User: Which surface of this glutaredoxin does my nanobody cover?

Target: MSRFPSRRALIDLMSRFVLFQDPWCPFCSRVTRFLDSNQYSLPMRNVAQDHDAYRELVEGGGRGTVPCLRIQQEDGSYRWLYESIDIINFLKVELAS

Starting nanobody: QVQLVESGGGLVQAGDSLTLSCAASGRTSSIHPAGWFRQHPGKEREFVASIYVFNGGTYYADSVKGRFTISRDDVKNMVYLQMNSLKPEDTAVYYCAALEASRGRDSYVLKWYWGQGTQVTVSS

Backbone model:
């Protein structure tokens, strides 16, 4: 049985992360199914329907590749984490606290 | 490269219908969705409608649902936007758009292609 994060940990997760995605992308679905099965929720940006989101992804992250997790760091800057498996492994670590 | 050319824009009266066409050429095999965006004067481009190649799924902005219909012809590499019950607030430059998707490692690399735009003006 998976451990659920504390309410404070979930609030912290929601405040730092945004998932840039295209709902039809199977690798994006891999991440969203992981979130759903663990009852987690993240703000999401649909880069296929929101061109401002696509522009932010390219300008901030360096490439228009999905899925991508935007991670707000303590200094207010962003880390851009690409690749569905890497995103899931990162989130597993963050949620295990 | 993908090239997109729109046609079918013009001046119409409120309540009229109009069909926009978009001809796609070049390397079209990797186009994931194709669709339409529009730009009102002084505003950013906004999503109107899209159609996905894999399953034919269609998506519409709330402002056009029930009035606009997107379709495609894969033999001719054409995408169409049927616009019914046009309103003055539909006045905009309409852009055909295509999203090329190519496989990454555990991801897709996305690149947008745009047509030149076609003006639609709906008078009251």
């Amino acid at each position: 049985m998976s451990r659920f994060p504390s309410r404070r940990a979930l609030i912290d997760l929601m405040s730092r992360f945004v998932l840039f995605q295209d709902p039809w992308c199977p690798f994006c679905s891999r991440v969203t199914r992981f979130l759903d099965s663990n009852q987690y929720s993240l703000p999401m940006r649909n880069v296929a329907q929101d061109h401002d989101a696509y522009r932010e992804l390219v300008e901030g992250g360096g490439r228009g590749t999905v899925p991508c997790l935007r991670i707000q760091q303590e200094d207010g800057s962003y880390r851009w984490l690409y690749e569905s498996i890497d995103i899931i492994n990162f989130l597993k670590v963050e949620l295990a606290s | 490269q993908v090239q997109l050319v729109e046609s079918g824009g013009g001046l119409v009266q409120a309540g009229d219908s109009l069909t926009l066409s978009c001809a796609a050429s070049g390397r079209t095999s990797s186009i994931h969705p194709a669709g339409w965006f529009r730009q009102h004067p002084g505003k950013e481009r906004e999503f109107v409608a899209s159609i996905y190649v894999f399953n034919g799924g269609t998506y519409y902005a709330d402002s056009v649902k029930g009035r606009f219909t997107i379709s495609r012809d894969d033999v001719k590499n054409m995408v169409y936007l049927q616009m019914n019950s046009l309103k003055p607030e539909d006045t905009a430059v309409y852009y055909c758009a295509a999203l090329e998707a190519s496989r990454g490692r555990d991801s897709y690399v996305l690149k947008w292609y745009w047509g030149q735009g076609t003006q639609v003006t709906v008078s009251s």

Model: It covers the target's stretch from Asp22 to Phe27, nearby Arg30, and patches around Val47 to Arg55, Gly64 to Pro67 and Glu83 to Asp86. Numbering is sequential along each chain, not an antibody scheme. Every structure here, and every gain, loss or unchanged result, is computed rather than measured. Each candidate is compared with the parent sequence, the best design so far, and its swaps carry forward only if it improves on that design.

User: What happens with Gly57Ser and Asp106Gly?

Model: The binder's Gly57, in CDR2, has no steady target contact. Its Asp106, in CDR3, forms a salt bridge with target Arg30, rests against Phe27 and Ile85, and hydrogen-bonds through its backbone to Glu83 and Ser84. The pair is predicted to diminish binding greatly. No reliable pose emerges, so the cause is uncertain, though glycine would remove the charge pairing and could loosen the loop.

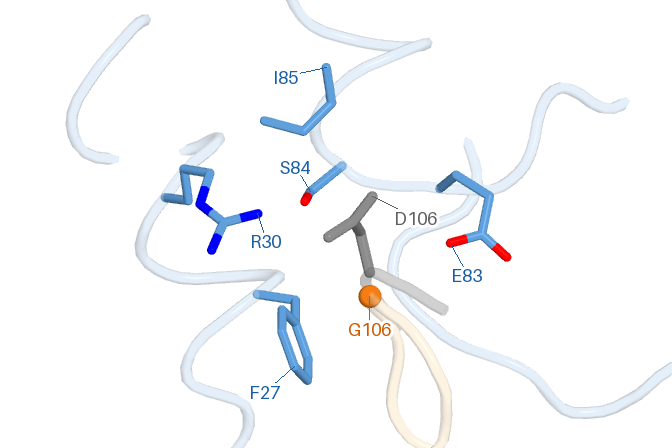
Asp106Gly, with the old side chain gray, the new residue orange, and target Phe27, Arg30, Glu83, Ser84 and Ile85 blue. Only one of the repeated predictions is pictured each time, with dashes for its possible hydrogen bonds; only those that persist from model to model count as bonds in the text.

User: And Asp106Gly with Ala34Met?

Model: Ala34, in the binder's CDR1, has no regular partner, while Asp106 pairs with target Arg30. This candidate scores far below the parent sequence. Met34 finds no partner either. Gly106 keeps the backbone hydrogen bonds but loses the salt bridge and packing, and the binder's Tyr52 and Tyr59 lose hydrogen bonds to target Asp22 and Trp24. Backbone bonding alone may be insufficient at position 106.

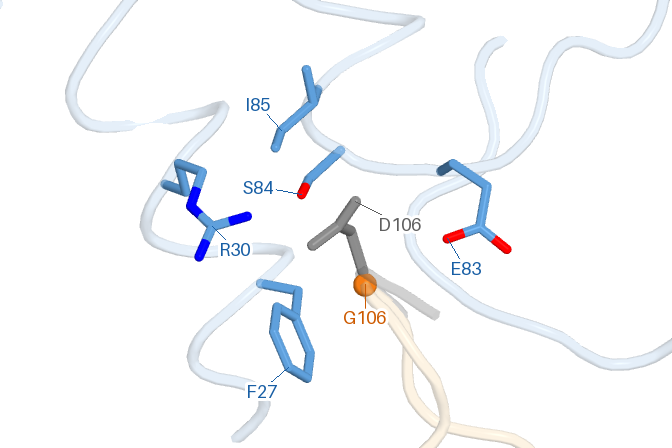
Asp106Gly beside target Phe27, Arg30 and Ile85.

User: What about Tyr59Val with Ser107Asp?

Model: The binder's Tyr59, in CDR2, lies against target Trp24 and hydrogen-bonds to it, and its Ser107, in CDR3, hydrogen-bonds to target Glu83. The result is a large predicted loss. There is no trustworthy pose, but valine may be too short to reach the tryptophan, and aspartate could repel the glutamate.

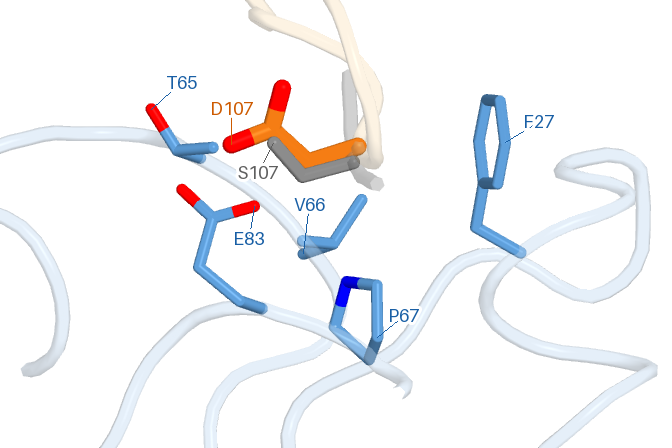
Ser107Asp with target Phe27, Thr65, Val66, Pro67 and Glu83.

User: How does Val53Thr fare alongside Asp106Gly?

Model: Val53, in the binder's CDR2, makes no lasting contact, whereas Asp106 reaches target Arg30, Phe27 and Ile85. This is expected to be a much weaker binder. Its placement is too uncertain to read contacts from, although the recurrence of Asp106Gly makes that swap the likelier cause.

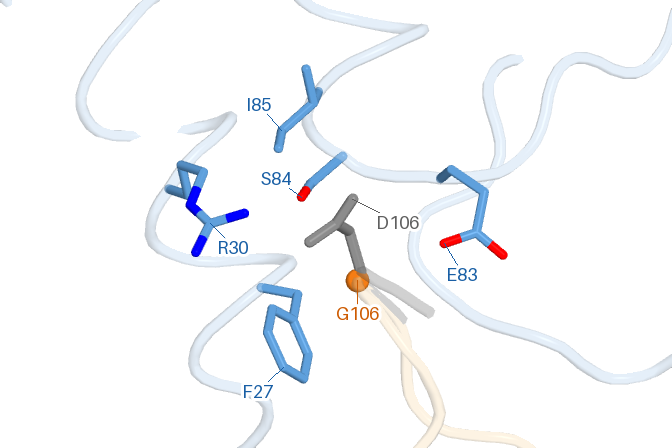
Asp106Gly near target Arg30, Glu83 and Ser84.

User: Suppose Asp106Gly comes with Val109Ile.

Model: In the binder's CDR3, Asp106 holds target Arg30, and Val109 only grazes target Gly64 and Thr65. The candidate is predicted to bind far more weakly. Ile109 remains peripheral, Gly106 keeps just a backbone hydrogen bond to target Glu83, and binder Tyr59 shifts from target Trp24 to Gln49. Removing the aspartate may unsettle the wider interface.

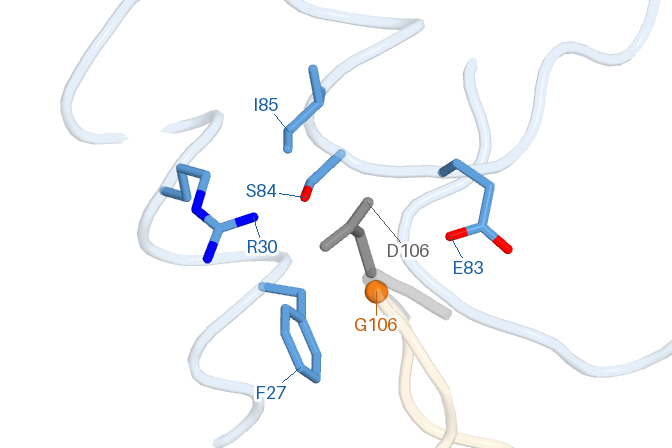
Asp106Gly among target Phe27, Arg30, Glu83, Ser84 and Ile85.

User: What do Pro33Ala and Ser102His do?

Model: Neither the binder's Pro33, in CDR1, nor its Ser102, in CDR3, consistently touches the target. Together the swaps are predicted to boost binding, and both enter the parent sequence. The new residues also lack steady contacts. Elsewhere, binder Tyr59 gains packing with target Gln49, while binder Asp106 loses it with target Phe27. These contacts do not explain the gain, though altered loop shape might.

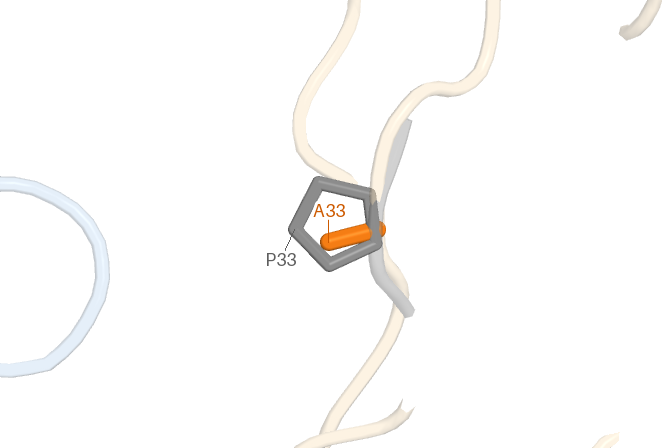
Pro33Ala, with no target residue close enough to be drawn.

User: How about His32Gln and Trp112Ile?

Model: His32, in the binder's CDR1, hydrogen-bonds to target Asp22 and leans on Trp24. Its CDR3 residue Trp112 covers target Ala48, His51 and Tyr54. Predicted binding is about unchanged, so neither swap is kept. Gln32 has no steady contact and Ile112 retains only target Tyr54. New packing of binder Phe37 with target Gln49, and binder Asp106 with target Phe27, may compensate.

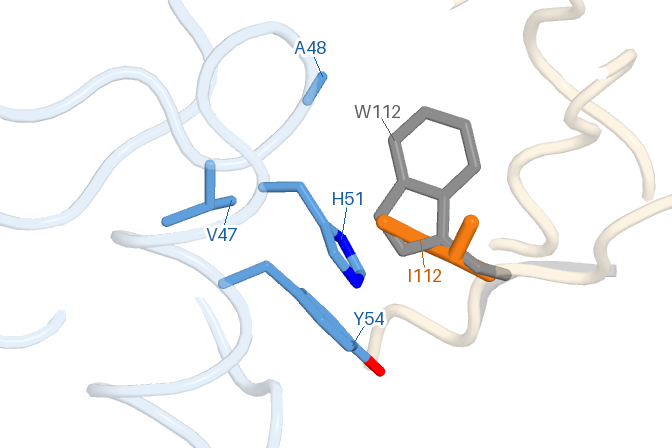
Trp112Ile beside target Val47, Ala48, His51 and Tyr54.

User: And Leu99Trp with Ser107Arg?

Model: In the binder's CDR3, Leu99 sits against target Ala48, and Ser107 hydrogen-bonds to target Glu83. A large loss is predicted, with no dependable pose. Arginine could in principle pair with the glutamate, but both replacements are bulkier and may not fit.

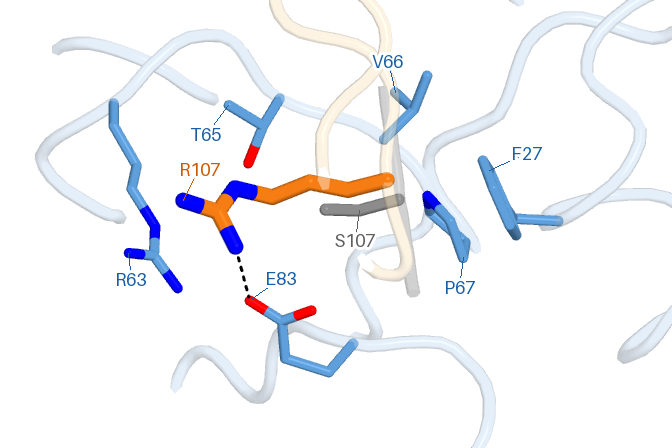
Ser107Arg with target Phe27, Arg63, Thr65, Pro67 and Glu83.

User: What if Asn55Phe accompanies Ser107Phe?

Model: The binder's Asn55, in CDR2, touches target Trp24, and its Ser107 offers a hydroxyl to target Glu83. This candidate scores below the parent sequence. Phe55 still meets the tryptophan, and Phe107 presses against target Thr65 and Glu83 without the hydrogen bond. Binder Arg105 also loses its salt bridge to target Asp86, suggesting that a ring at 107 disturbs its neighbours.

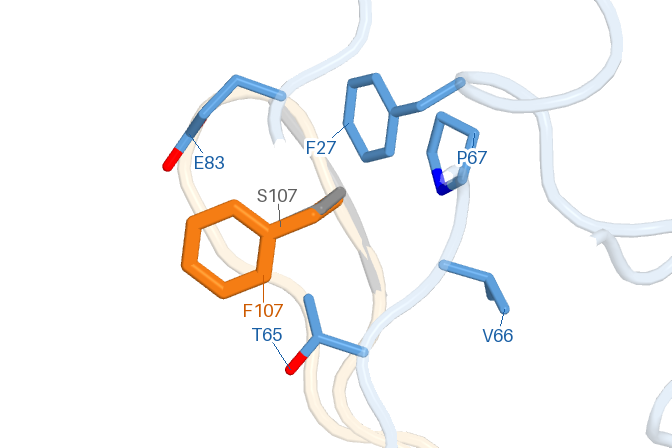
Ser107Phe near target Phe27, Thr65 and Glu83.

User: What comes of Asn55Arg and Leu110Met?

Model: Binder Asn55 borders target Trp24. Leu110, in CDR3, nestles against target Val66 and hydrogen-bonds through its backbone to target Tyr54 and Gly64. The candidate scores about level with the parent sequence, which stays. The binder's Arg55 and Met110 preserve those contacts, and the methionine also reaches target Asp22. Backbone bonds need no particular side chain, which may explain the tolerance at 110.

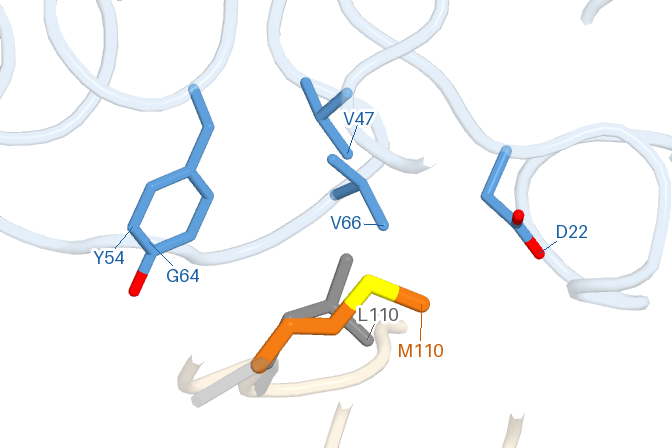
Leu110Met among target Asp22, Val47, Tyr54, Gly64 and Val66.

User: How do Tyr59Arg and Tyr108Ile compare?

Model: Binder Tyr59 hydrogen-bonds to target Trp24 and touches both it and Gln49. Tyr108, in CDR3, spans target Cys25, Pro26 and Phe27, with a backbone bond to Val66. These swaps are predicted to diminish binding sharply. Arg59 engages only target Gln49, while Ile108 keeps the backbone bond but trades packing with target Pro26 for Val66. Binder His32 also slips off target Trp24, so uncovering that broad ring plausibly contributes.

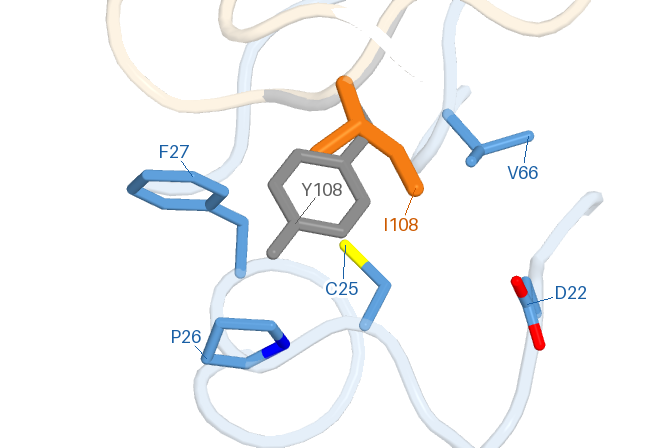
Tyr108Ile beside target Cys25, Pro26, Phe27 and Val66.

User: What about His32Tyr with Tyr52Leu?

Model: The binder's His32 and its CDR2 residue Tyr52 both hydrogen-bond to target Asp22 and flank Trp24. Little change in binding is expected, and the parent sequence stands. Leu52 retains only the tryptophan contact. Tyr32 keeps both partners and adds hydrogen bonds to the backbone of target Trp24 and Cys25, perhaps offsetting what leucine gives up.

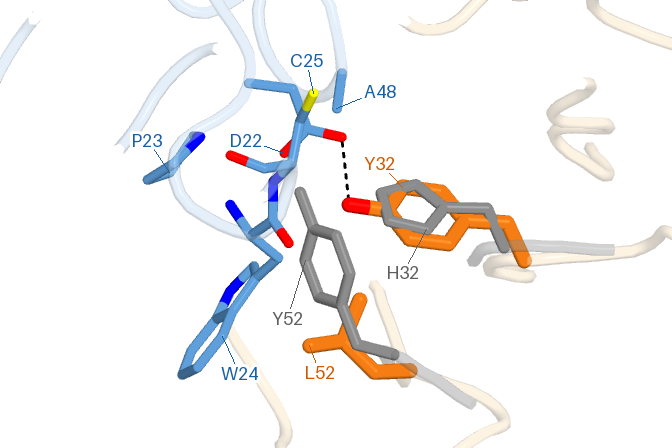
His32Tyr and Tyr52Leu around target Asp22, Trp24 and Cys25.

User: And Arg105Tyr with Ser107Gly?

Model: Arg105, in the binder's CDR3, forms a salt bridge with target Asp86 and lies along Glu83, the hydrogen-bond partner of binder Ser107. This candidate is predicted to bind more weakly. Both new residues merely brush the target. Binder Asp106 rearranges its contacts with target Glu83 and Ser84, apparently without making up for the missing salt bridge and serine bond.

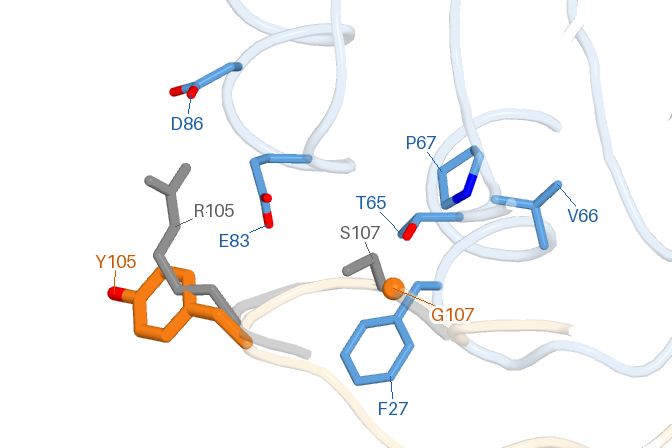
Ser107Gly and Arg105Tyr with target Phe27, Glu83 and Asp86.

User: What happens with Asp106Ser and Tyr108Asn?

Model: Binder Asp106 pairs with target Arg30, though it sits near the similarly charged Glu83, and binder Tyr108 covers target Cys25 to Phe27. The outcome is a predicted loss. Ser106 adds hydrogen bonds along target Glu83 to Ile85 but has no salt bridge, and Asn108 gives up target Pro26 and Phe27. The extra bonds probably cannot replace the charge and the ring together.

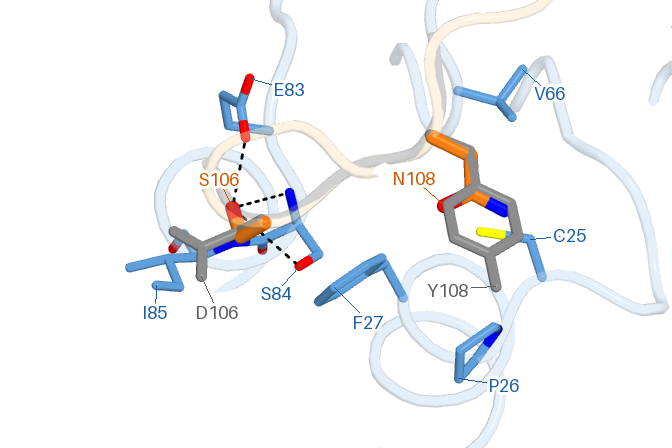
Asp106Ser and Tyr108Asn near target Cys25, Pro26, Phe27, Glu83 and Ser84.

User: How does Gly57Ser fare with Val109Ile?

Model: Binder Gly57 has no steady partner, and binder Val109 skims target Gly64 and Thr65. The candidate is predicted to bind more tightly and becomes the parent sequence. Ser57 now rests against target Trp24, while Ile109 remains marginal. That added packing may help, although neither swap is isolated. The result also suggests that Asp106Gly drives the losses when paired with either.

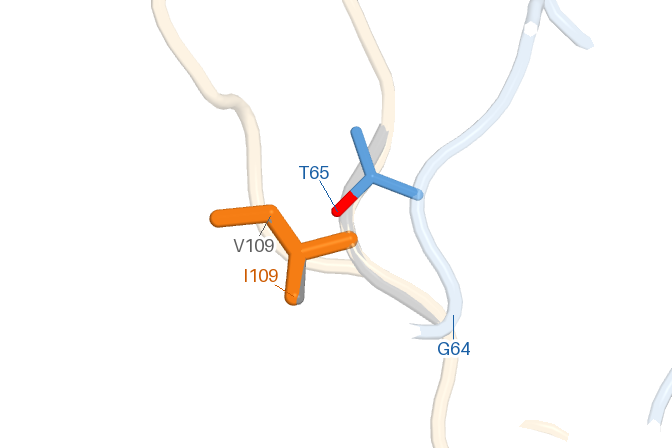
Val109Ile beside target Gly64 and Thr65.

User: What do Tyr52Trp and Arg103Lys do?

Model: Binder Tyr52 touches target Asp22 and Trp24, hydrogen-bonding to the former, and Arg103, in CDR3, lies against target Phe27. This is expected to be a far weaker binder. Lys103 keeps its contact. Trp52 adds packing with target Ala48 but loses the hydrogen bond, and binder His32 parts from target Trp24. The larger ring may crowd this corner while lacking a well-placed donor for the aspartate.

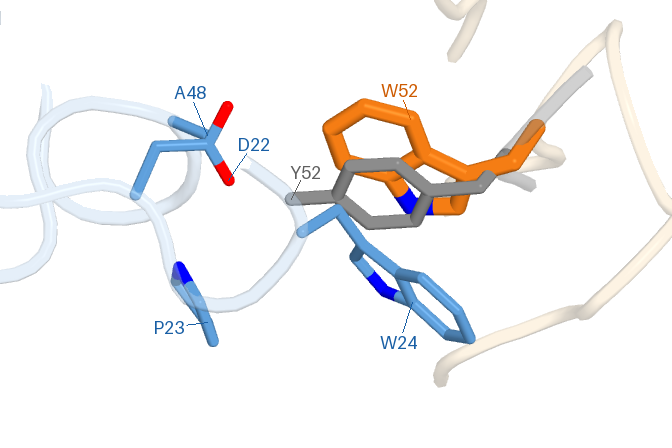
Tyr52Trp among target Asp22, Pro23, Trp24 and Ala48.

User: And Tyr59Thr with Arg105Asp?

Model: Binder Tyr59 holds target Trp24, and binder Arg105 meets target Glu83 and Asp86. The pair brings a large predicted loss. Thr59 touches target Gln49 instead of the tryptophan, and Asp105 hardly reaches the target. Lost aromatic packing and a negative charge facing an acidic patch are both plausible causes.

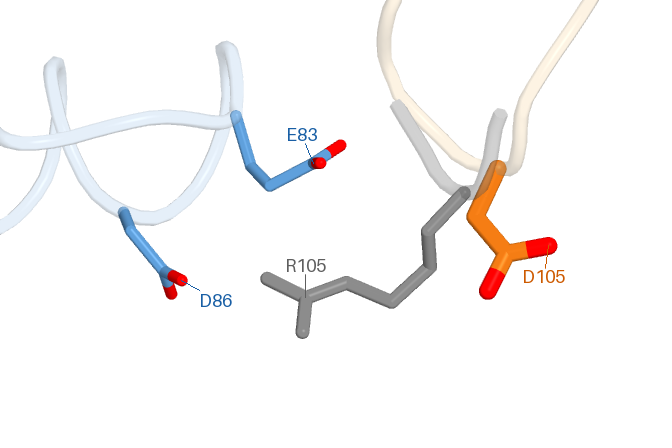
Arg105Asp with target Glu83 and Asp86.

User: What about Tyr52Leu with Asn55Trp?

Model: Binder Tyr52 bonds to target Asp22 and adjoins Trp24, which binder Asn55 now only grazes. This candidate scores below the parent sequence. Leu52 scarcely meets the tryptophan, and Trp55 has no steady contact. The binder also loses His32's hydrogen bond to target Asp22, along with Ser57's packing and Tyr59's hydrogen bond at target Trp24. Leucine may be harder to accommodate without Tyr32 in the binder, or the added bulk may disturb CDR2.

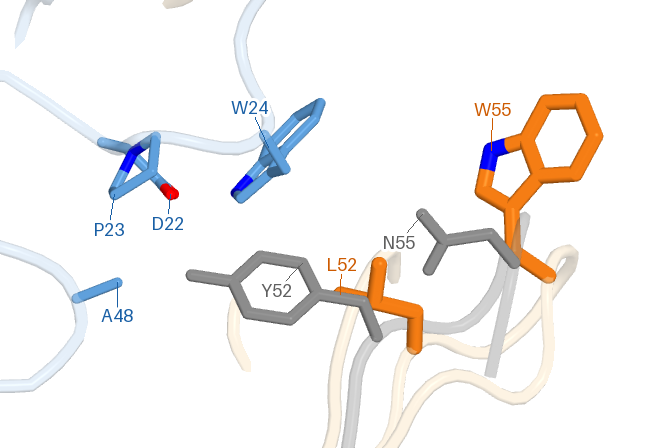
Tyr52Leu and Asn55Trp near target Asp22, Pro23, Trp24 and Ala48.

User: Which design is best overall?

Model: The one carrying Pro33Ala, Gly57Ser, Ser102His and Val109Ile. It is expected to be a much stronger binder than the starting nanobody, and its interface is modelled with confidence.

Final sequence: QVQLVESGGGLVQAGDSLTLSCAASGRTSSIHAAGWFRQHPGKEREFVASIYVFNGSTYYADSVKGRFTISRDDVKNMVYLQMNSLKPEDTAVYYCAALEAHRGRDSYILKWYWGQGTQVTVSS

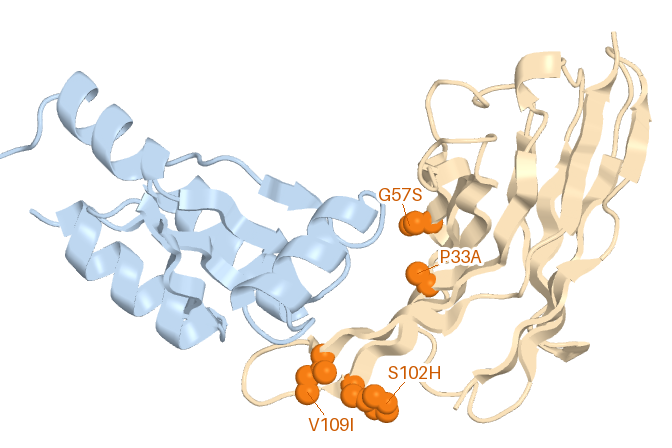
The whole final complex, with the target pale blue, the binder pale orange and side chains that differ from the start as orange spheres.

User: What does this target want from a binder?

Model: The predictions favor a CDR3 that matches the target's charges: positive Arg105 for target Asp86, negative Asp106 for target Arg30, and small, hydrogen-bonding Ser107 for target Glu83. They also favor aromatic Tyr108 over target Cys25 to Phe27, with the loop's backbone bonded to target Gly64 and Val66.

Around target Asp22 and Trp24, they favor rings that also hydrogen-bond, as the binder's Tyr52 and Tyr59 do, with small Ser57 alongside. Binder positions 32, 55, 110 and 112 appear to accept some substitution.

Because the swaps come in pairs, these preferences are inferences. With that caution, the predictions favor avoiding glycine at binder position 106, loss of positive charge at 105, bulky, charged or absent side chains at 107, and changes that uncover the target's Trp24.